# Editing a minibinder against a phosphate-binding protein

The target was the phosphate ABC transporter substrate-binding protein from Burkholderiales.

Target sequence: MKLFSKTLVGLAIFAGTQLAYAEHVIVVSAKSAVATLSKDQIADIYLGNSKEFPGGGQALPLLISSGAVRTEFFEKVLGKNEAQAKAIWSRLVFSGKGSAPREVGDSAEILKLIAANPNCIGIMEKSAVNASVKVVYTAH

Starting binder: SLSDEEKKEILKEALMILYKKYKTLYDILLKYIRKNEKKIGKENAKKYMDIVEAILFDALMKEKKELEEAV

Modelled complex:
């Protein structure tokens, strides 16, 4: 009975902490006129179907270079695996019709780039959000 | 001791050479796959083009990063 109780408490704590790590957000500059974006609008920007935000203004997509945020972005927001997205970006680059998203190392770099250029759009964990950015989409 | 502007121009020129290299490979390989489409089938041709595109994209991005770090 004592071992059972400790195991159940441990599982409950672990389960609770796993749920807390699930939220990723799409952010733009706090100064941007963009209020919200749909998943499809974000995918259009990142896959090169649109060079602009809805309502106008150039969109400059930033993509984190590694980690769980990257993996979930491909699957949950783009609806493509990494090889599929890379093939699309290859076609844009080599046809001269567009460019791939700029790769960035972490959320601190995303915040720095958005502060320097309000046309940037990026993905990060919700916990990394600060006053320089605003959330336009929450991935669940 | 190069200025920031001189580093920028060297990097721009080097990146243009790099893109030309990978564009040449891209065009040759995709042309070869398309030329052989009847032999290998439409589904395989698409599959092989997607693979080549992803491989060339990864190689380009890796070399671009290395070049940016060198300059």
């Amino acid at each position: 009975m004592k071992l059972f109780s400790k195991t159940l408490v441990g599982l409950a704590i672990f389960a609770g902490t796993q749920l807390a790590y699930a939220e990723h957000v799409i952010v733009v500059s706090a100064k941007s006129a963009v209020a919200t974006l749909s998943k499809d609008q974000i995918a259009d920007i990142y896959l090169g179907n649109s060079k602009e935000f809805p309502g106008g203004g150039q969109a400059l997509p930033l993509l984190i270079s590694s980690g769980a945020v990257r993996t979930e972005f491909f699957e949950k927001v783009l609806g493509k695996n990494e090889a599929q997205a890379k093939a699309i970006w290859s076609r844009l680059v080599f046809s001269g019709k567009g460019s791939a998203p700029r790769e960035v190392g972490d959320s601190a770099e995303i915040l720095k780039l958005i502060a320097a250029n309000p046309n940037c759009i990026g993905i990060m964990e919700k916990s990394a959000v600060n006053a320089s950015v605003k959330v336009v989409y929450t991935a669940h | 001791s190069l200025s920031d502007e001189e580093k920028k121009e060297i990097l721009k020129e080097a990146l243009m050479i790099l893109y030309k290299k990978y564009k040449t490979l891209y065009d040759i390989l995709l042309k070869y796959i398309r030329k052989n489409e009847k032999k290998i089938g439409k589904e395989n041709a698409k599959k092989y083009m997607d693979i080549v595109e992803a491989i060339l994209f990864d190689a380009l991005m890796k070399e671009k990063k290395e070049l940016e770090e060198a300059v």

All structures and binding outcomes described here were computed, and none was measured.

## The first helix and target F94

Candidate 1 made the edit Y26W in the binder's first helix and scored about level with the starting design. Tyrosine had rested against target F94. Tryptophan kept that contact, reached target R91 and hydrogen-bonded to S90, but the added contacts brought no predicted advantage. The starting sequence remained the working design.

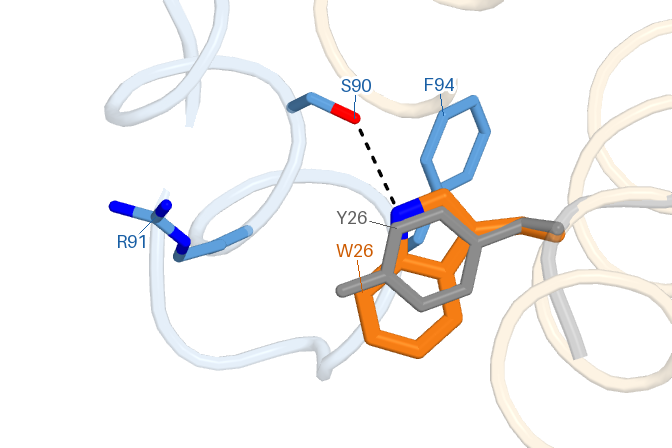
Y26W beside target S90, R91 and F94, with the old side chain in gray, the new one in orange and target residues in blue. Throughout, dashed lines are the polar contacts of just the one model drawn; the text counts only contacts that most of the models share.

## Along the second helix

Candidate 2 combined A54Q and L60K and was predicted to bind far worse. Binder A54 had only grazed target A83, K86 and A87, while L60 had lain against target F94. The new complex could not be modelled reliably. Glutamine may have crowded a tight space, or lysine may have put a charge against a nonpolar ring; the pairing left the cause open.

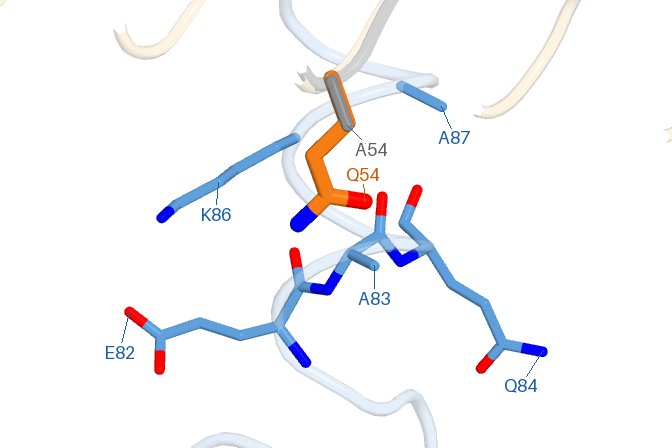
A54Q laid onto the earlier design's pose, near target E82, A83, Q84, K86 and A87.

With F57N, candidate 3 scored far below the working design. The phenyl ring had nestled among target K86, W89, S90 and A100, and with asparagine the binder's placement became uncertain. A small polar amide was probably a poor cover for this patch.

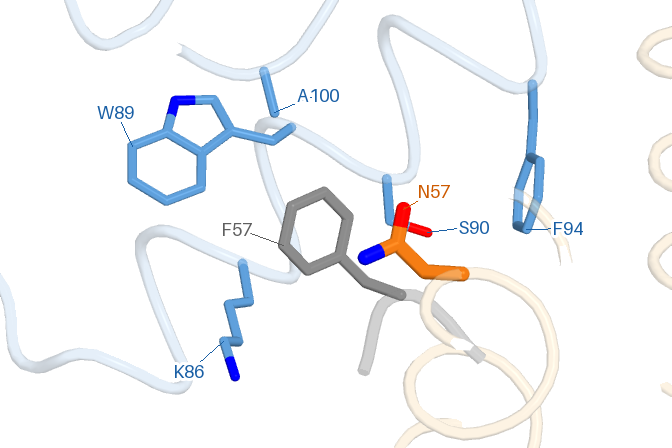
F57N among target K86, W89, S90, F94 and A100.

Candidate 4, D50E, came out far ahead in the prediction. Aspartate had formed a salt bridge with target R91. Glutamate, longer by a methylene, gave that up and settled against target Q84 and A87. Packing on this stretch of target helix apparently suited position 50 better than the charge pair did. D50E was carried into the working design.

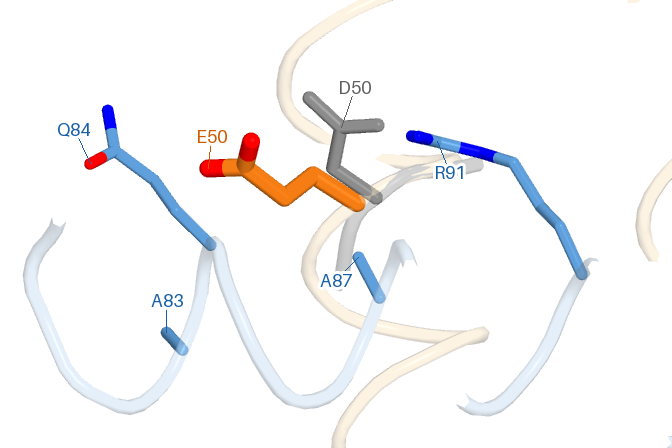
D50E with target A83, Q84, A87 and R91.

Candidate 5 paired Y19M, in the first helix, with E50W and fell far behind in the prediction. Methionine still touched target V93 and F94 but lost the tyrosine's hydrogen bond to the V93 backbone. Tryptophan met target A87 but not Q84, and binder K23 stopped packing against F94. Either edit could have been responsible, and neither was kept.

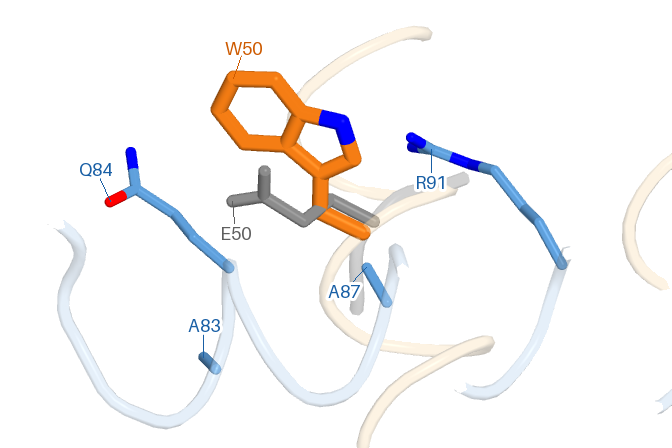
E50W with target A83, Q84, A87 and R91.

## Facing target S90 and R91

E53Y, in the second helix, left candidate 6 scoring far below the working design. Tyrosine preserved the packing against target A87, S90 and R91 and the backbone hydrogen bond to S90, but could not form glutamate's salt bridge with R91. Elsewhere, binder A54 gained contact with target K86, and binder K23 lost its hydrogen bond to the F94 backbone. The missing charge pair was a plausible cause.

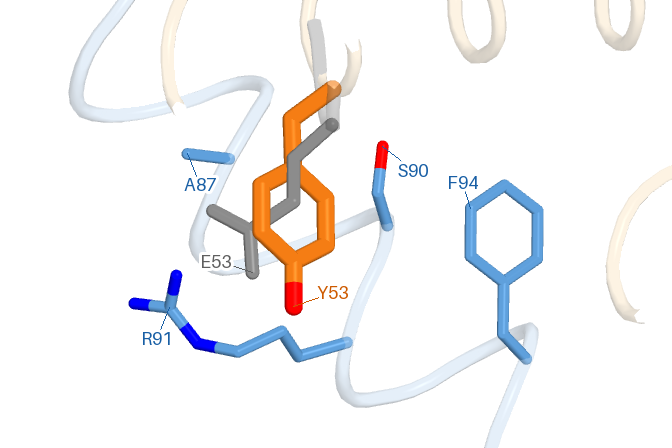
E53Y beside target A87, S90, R91 and F94.

Candidate 7 tried E53D and was predicted to bind much worse. Although aspartate retained the negative charge, no dependable binding arrangement emerged. Taken with the tyrosine result, this suggested that position 53 needed both the charge and the reach of glutamate to engage target R91.

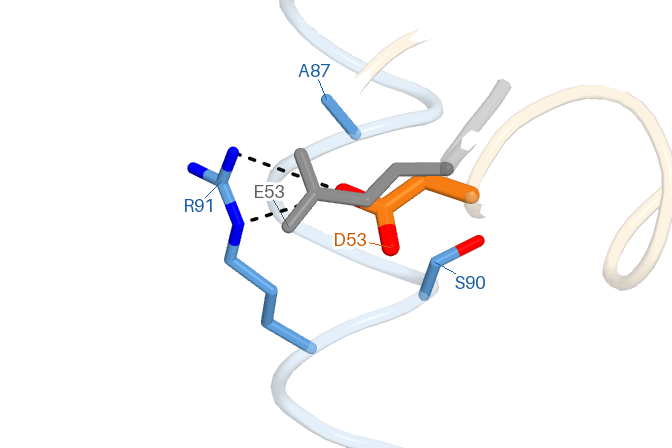
E53D beside target A87, S90 and R91.

## Around target K86 and W89

Candidate 8 carried F57L and came out roughly even with the working design. Leucine kept the contacts with target K86, W89 and S90 and exchanged A100 for V93. Binder L56 gained packing against target F94 as K23 lost it, and binder A54 left target A83. An aromatic ring seemed dispensable if the side chain stayed hydrophobic, but the working design retained F57.

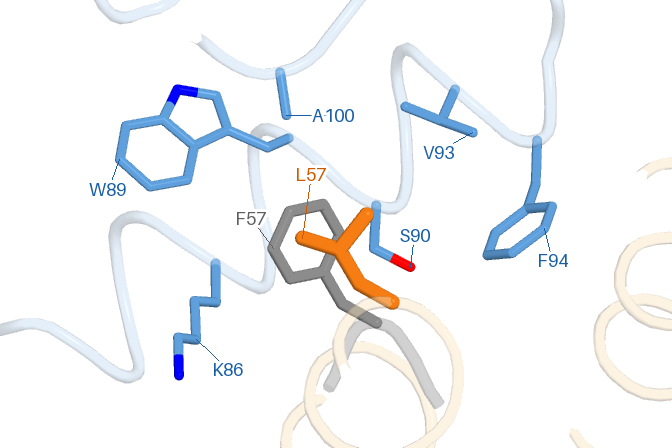
F57L among target K86, W89, S90, V93, F94 and A100.

The prediction put candidate 9, F57E, far behind. The model could not place this binder with any certainty. A carboxylate might in principle pair with target K86, but the site more likely called for nonpolar contact with that lysine's carbon chain and the ring of W89.

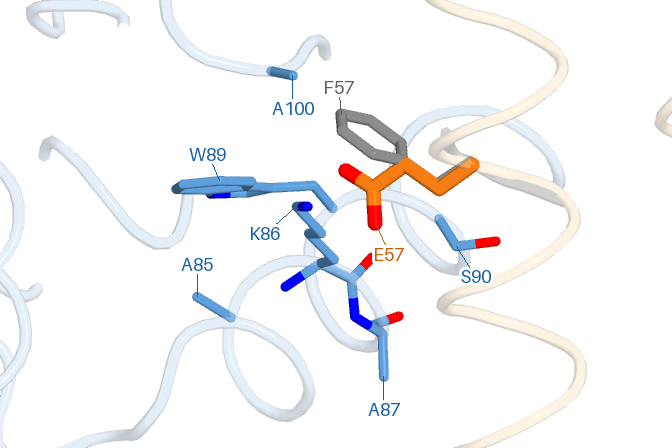
F57E laid onto the earlier design's pose, near target K86, W89, S90 and A100.

Candidate 10 introduced D58L, one residue along the second helix, and scored far below the working design. Aspartate had both touched target K86 and formed a salt bridge with it. The leucine complex was too uncertain to interpret, though losing the lysine's charge partner offered a reasonable explanation.

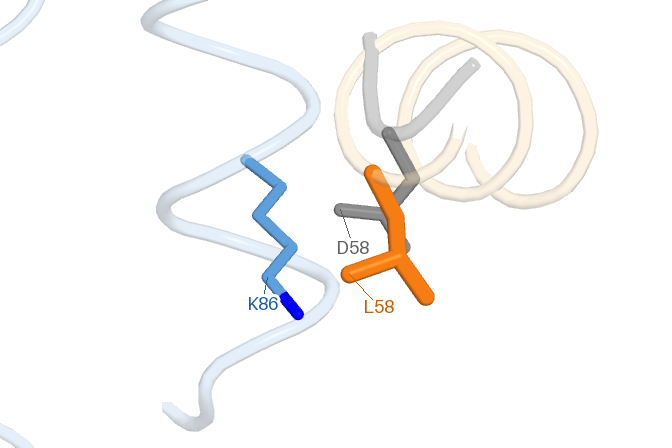
D58L next to target K86.

## Both helices, from target A83 to F94

Candidate 11, Y26K in the first helix, was predicted to bind far worse. Lysine still touched target F94, and binder A54 and M61 picked up contacts with target K86 and V93, respectively. However, the backbone hydrogen bonds linking binder K23 to F94 and binder E53 to S90 disappeared. A flexible, charged chain probably supported this region less well than a ring, particularly near the positive target R91.

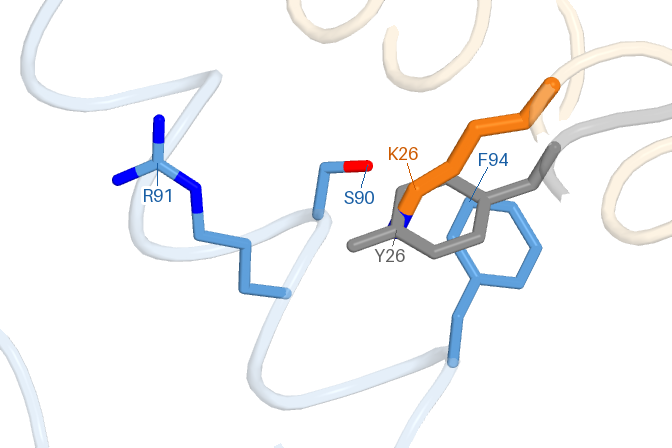
Y26K beside target S90, R91 and F94.

E50Y and F57L together left candidate 12 about level in the prediction, and the working design stood. Tyrosine met target A87 without Q84, and leucine again traded target A100 for V93. Packing on target F94 shifted from binder Y19 and K23 to L56, while binder A54 lost target A83. Since F57L alone had been neutral, position 50 appeared to accept an uncharged ring.

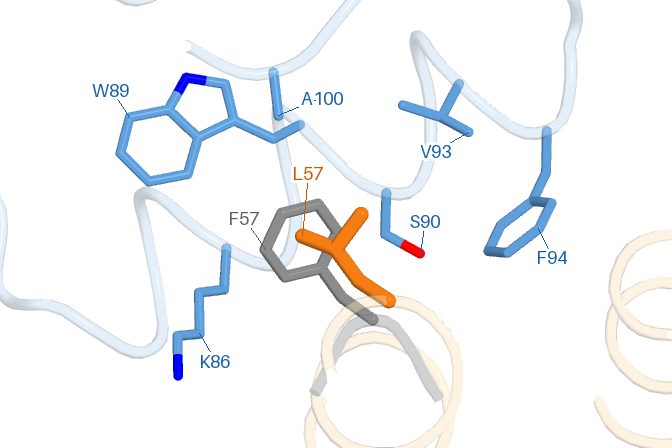
F57L in candidate 12, with target K86, W89, S90, V93, F94 and A100.

Candidate 13 edited each helix, with K23Q and L56Q, and came out far behind in the prediction. Q23 stayed against target F94 but lacked the lysine's hydrogen bond to its backbone. Q56 pressed on F94, which leucine had only brushed, and binder Y19 lost contact with that residue. The lost bond or a polar amide beside the ring could have been costly, but the edits were not tested separately.

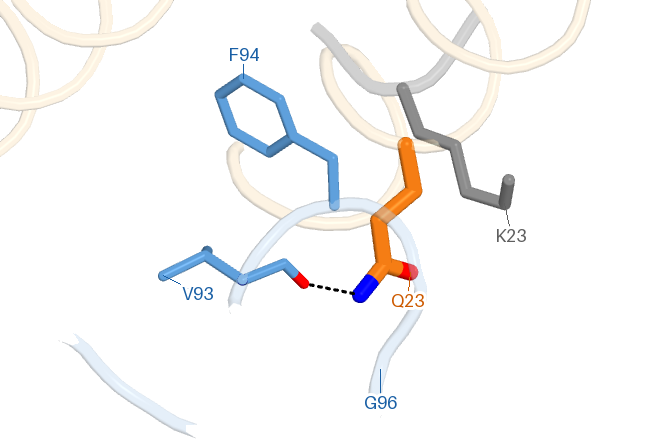
K23Q near target V93, F94 and G96.

For candidate 14, E50L, predicted binding was essentially unchanged. Leucine lay against target A83 and Q84, where glutamate had met Q84 and A87. This supported the inference that position 50 contributed through packing and needed no negative charge. E50 stayed in the working design.

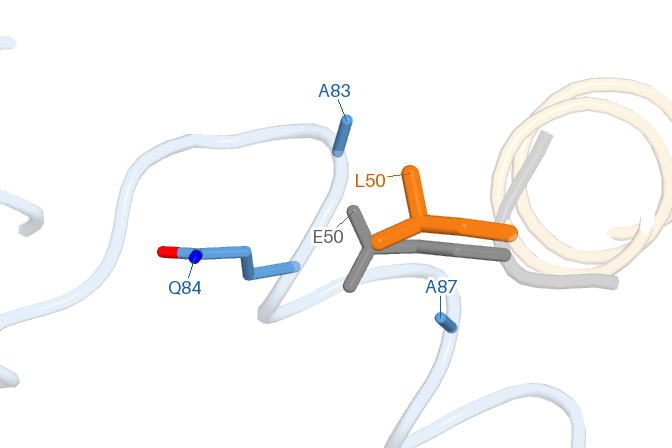
E50L with target A83, Q84 and A87.

Candidate 15 placed Y19P in the first helix and scored far below the working design. Tyrosine had covered target V93 and F94 and hydrogen-bonded to the V93 backbone, whereas proline made only glancing contact with F94. Proline also lacks the backbone NH used in helical hydrogen bonding, so it may have distorted the binder as well.

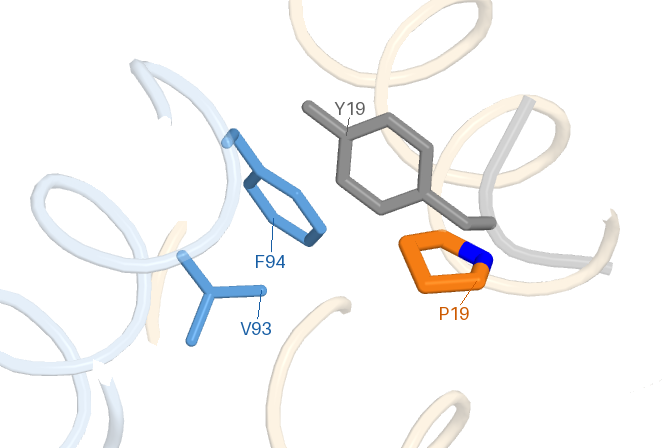
Y19P near target V93 and F94.

Candidate 16 combined Y19H and Y26F and was predicted to bind better. Histidine preserved the hydrogen bond to the target V93 backbone and the contact with F94, though it no longer packed against V93. Phenylalanine extended position 26 from target F94 to S90 and R91. Tryptophan had reached those residues without benefit, so wider contact alone did not explain the gain, and neither edit could be credited individually. Both joined the working design.

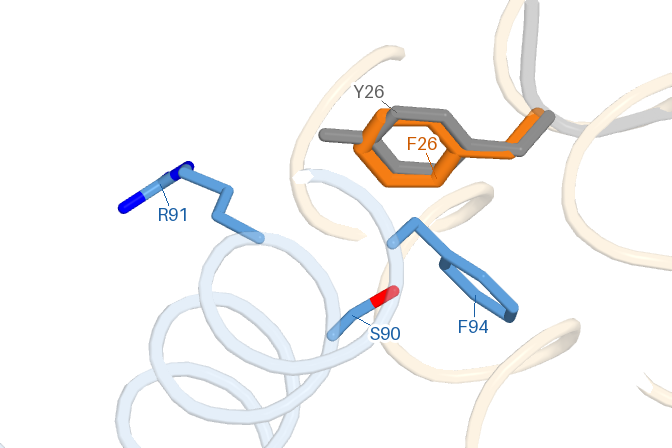
Y26F beside target S90, R91 and F94.

With L60Y in the second helix, candidate 17 scored above the updated working design. Leucine had touched only target F94, while tyrosine spanned V93 and F94. The broader ring probably covered this hydrophobic pair more fully. L60Y was carried forward.

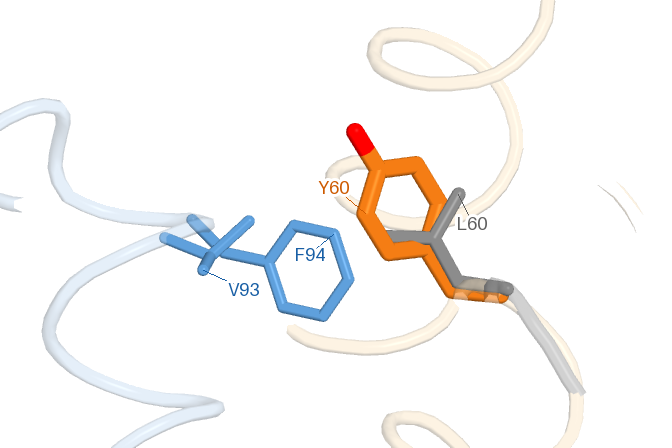
L60Y near target V93 and F94.

Candidate 18, E50V, came out neither ahead nor behind in the prediction and was not adopted. Glutamate by then contacted only target Q84, and valine instead met A83 and A87. As with leucine, one modest contact on this surface seemed able to replace another.

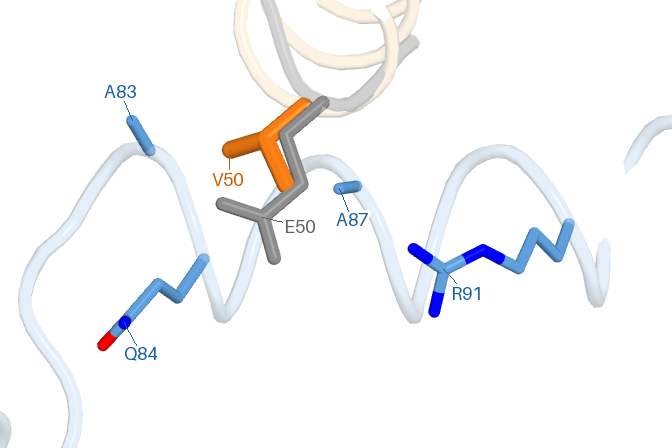
E50V with target A83, Q84, A87 and R91.

Candidate 19 paired Y22F in the first helix with D58W in the second and was predicted to bind worse. Phenylalanine sat against target F94 as tyrosine had. Tryptophan lost the salt bridge to target K86 and scarcely reached that residue. The contacts and the earlier D58L result pointed toward position 58, although a cost from Y22F could not be excluded. Neither edit was kept.

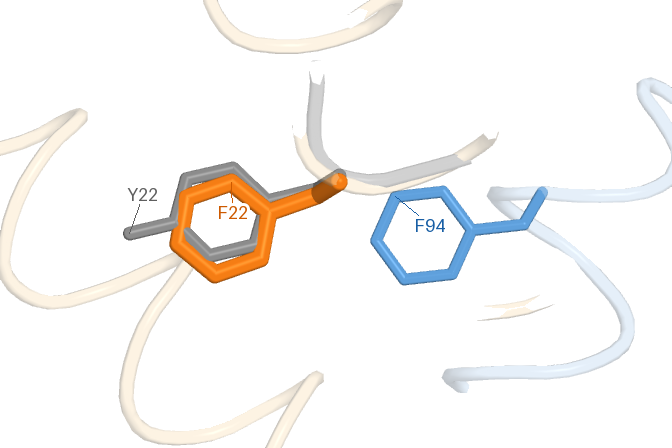
Y22F next to target F94.

## The whole interface

The best design was candidate 17, which carried Y19H, Y26F, D50E and L60Y and was predicted to bind far better than the starting binder.

Final binder: SLSDEEKKEILKEALMILHKKYKTLFDILLKYIRKNEKKIGKENAKKYMEIVEAILFDAYMKEKKELEEAV

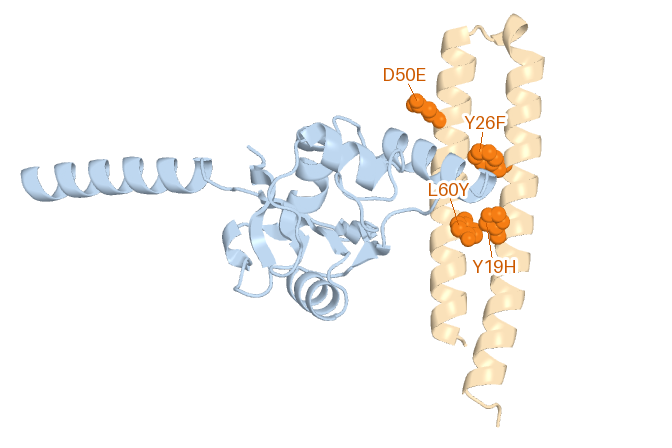
The final complex, with the target in pale blue, the binder in pale orange and side chains that differ from the start as orange spheres.

The predictions favored a binder that surrounded target F94 and its neighbor V93 largely with rings. Binder H19, Y22, K23, F26 and Y60 all met F94, with Y60 also covering V93 and H19 hydrogen-bonding to its backbone. Position 19 did best with a ring able to donate that bond, and positions 26 and 60 with aromatic side chains. The hydrogen bond from binder K23 was absent in the final model, so it appeared dispensable.

Along the binder's second helix, the predictions favored glutamate at 53 for target R91, aspartate at 58 for target K86, and a hydrophobic phenylalanine or leucine at 57 against target K86, W89 and S90. Position 50 was more permissive: glutamate scored far above aspartate, and leucine or valine served about as well as glutamate.

The changes to avoid, by these predictions, were proline at 19, lysine at 26, a shorter or uncharged residue at 53, a polar or charged residue at 57, and loss of the acid at 58. The pairs A54Q with L60K, Y19M with E50W, and K23Q with L56Q were also strongly disfavored, though the share of each edit remained unknown.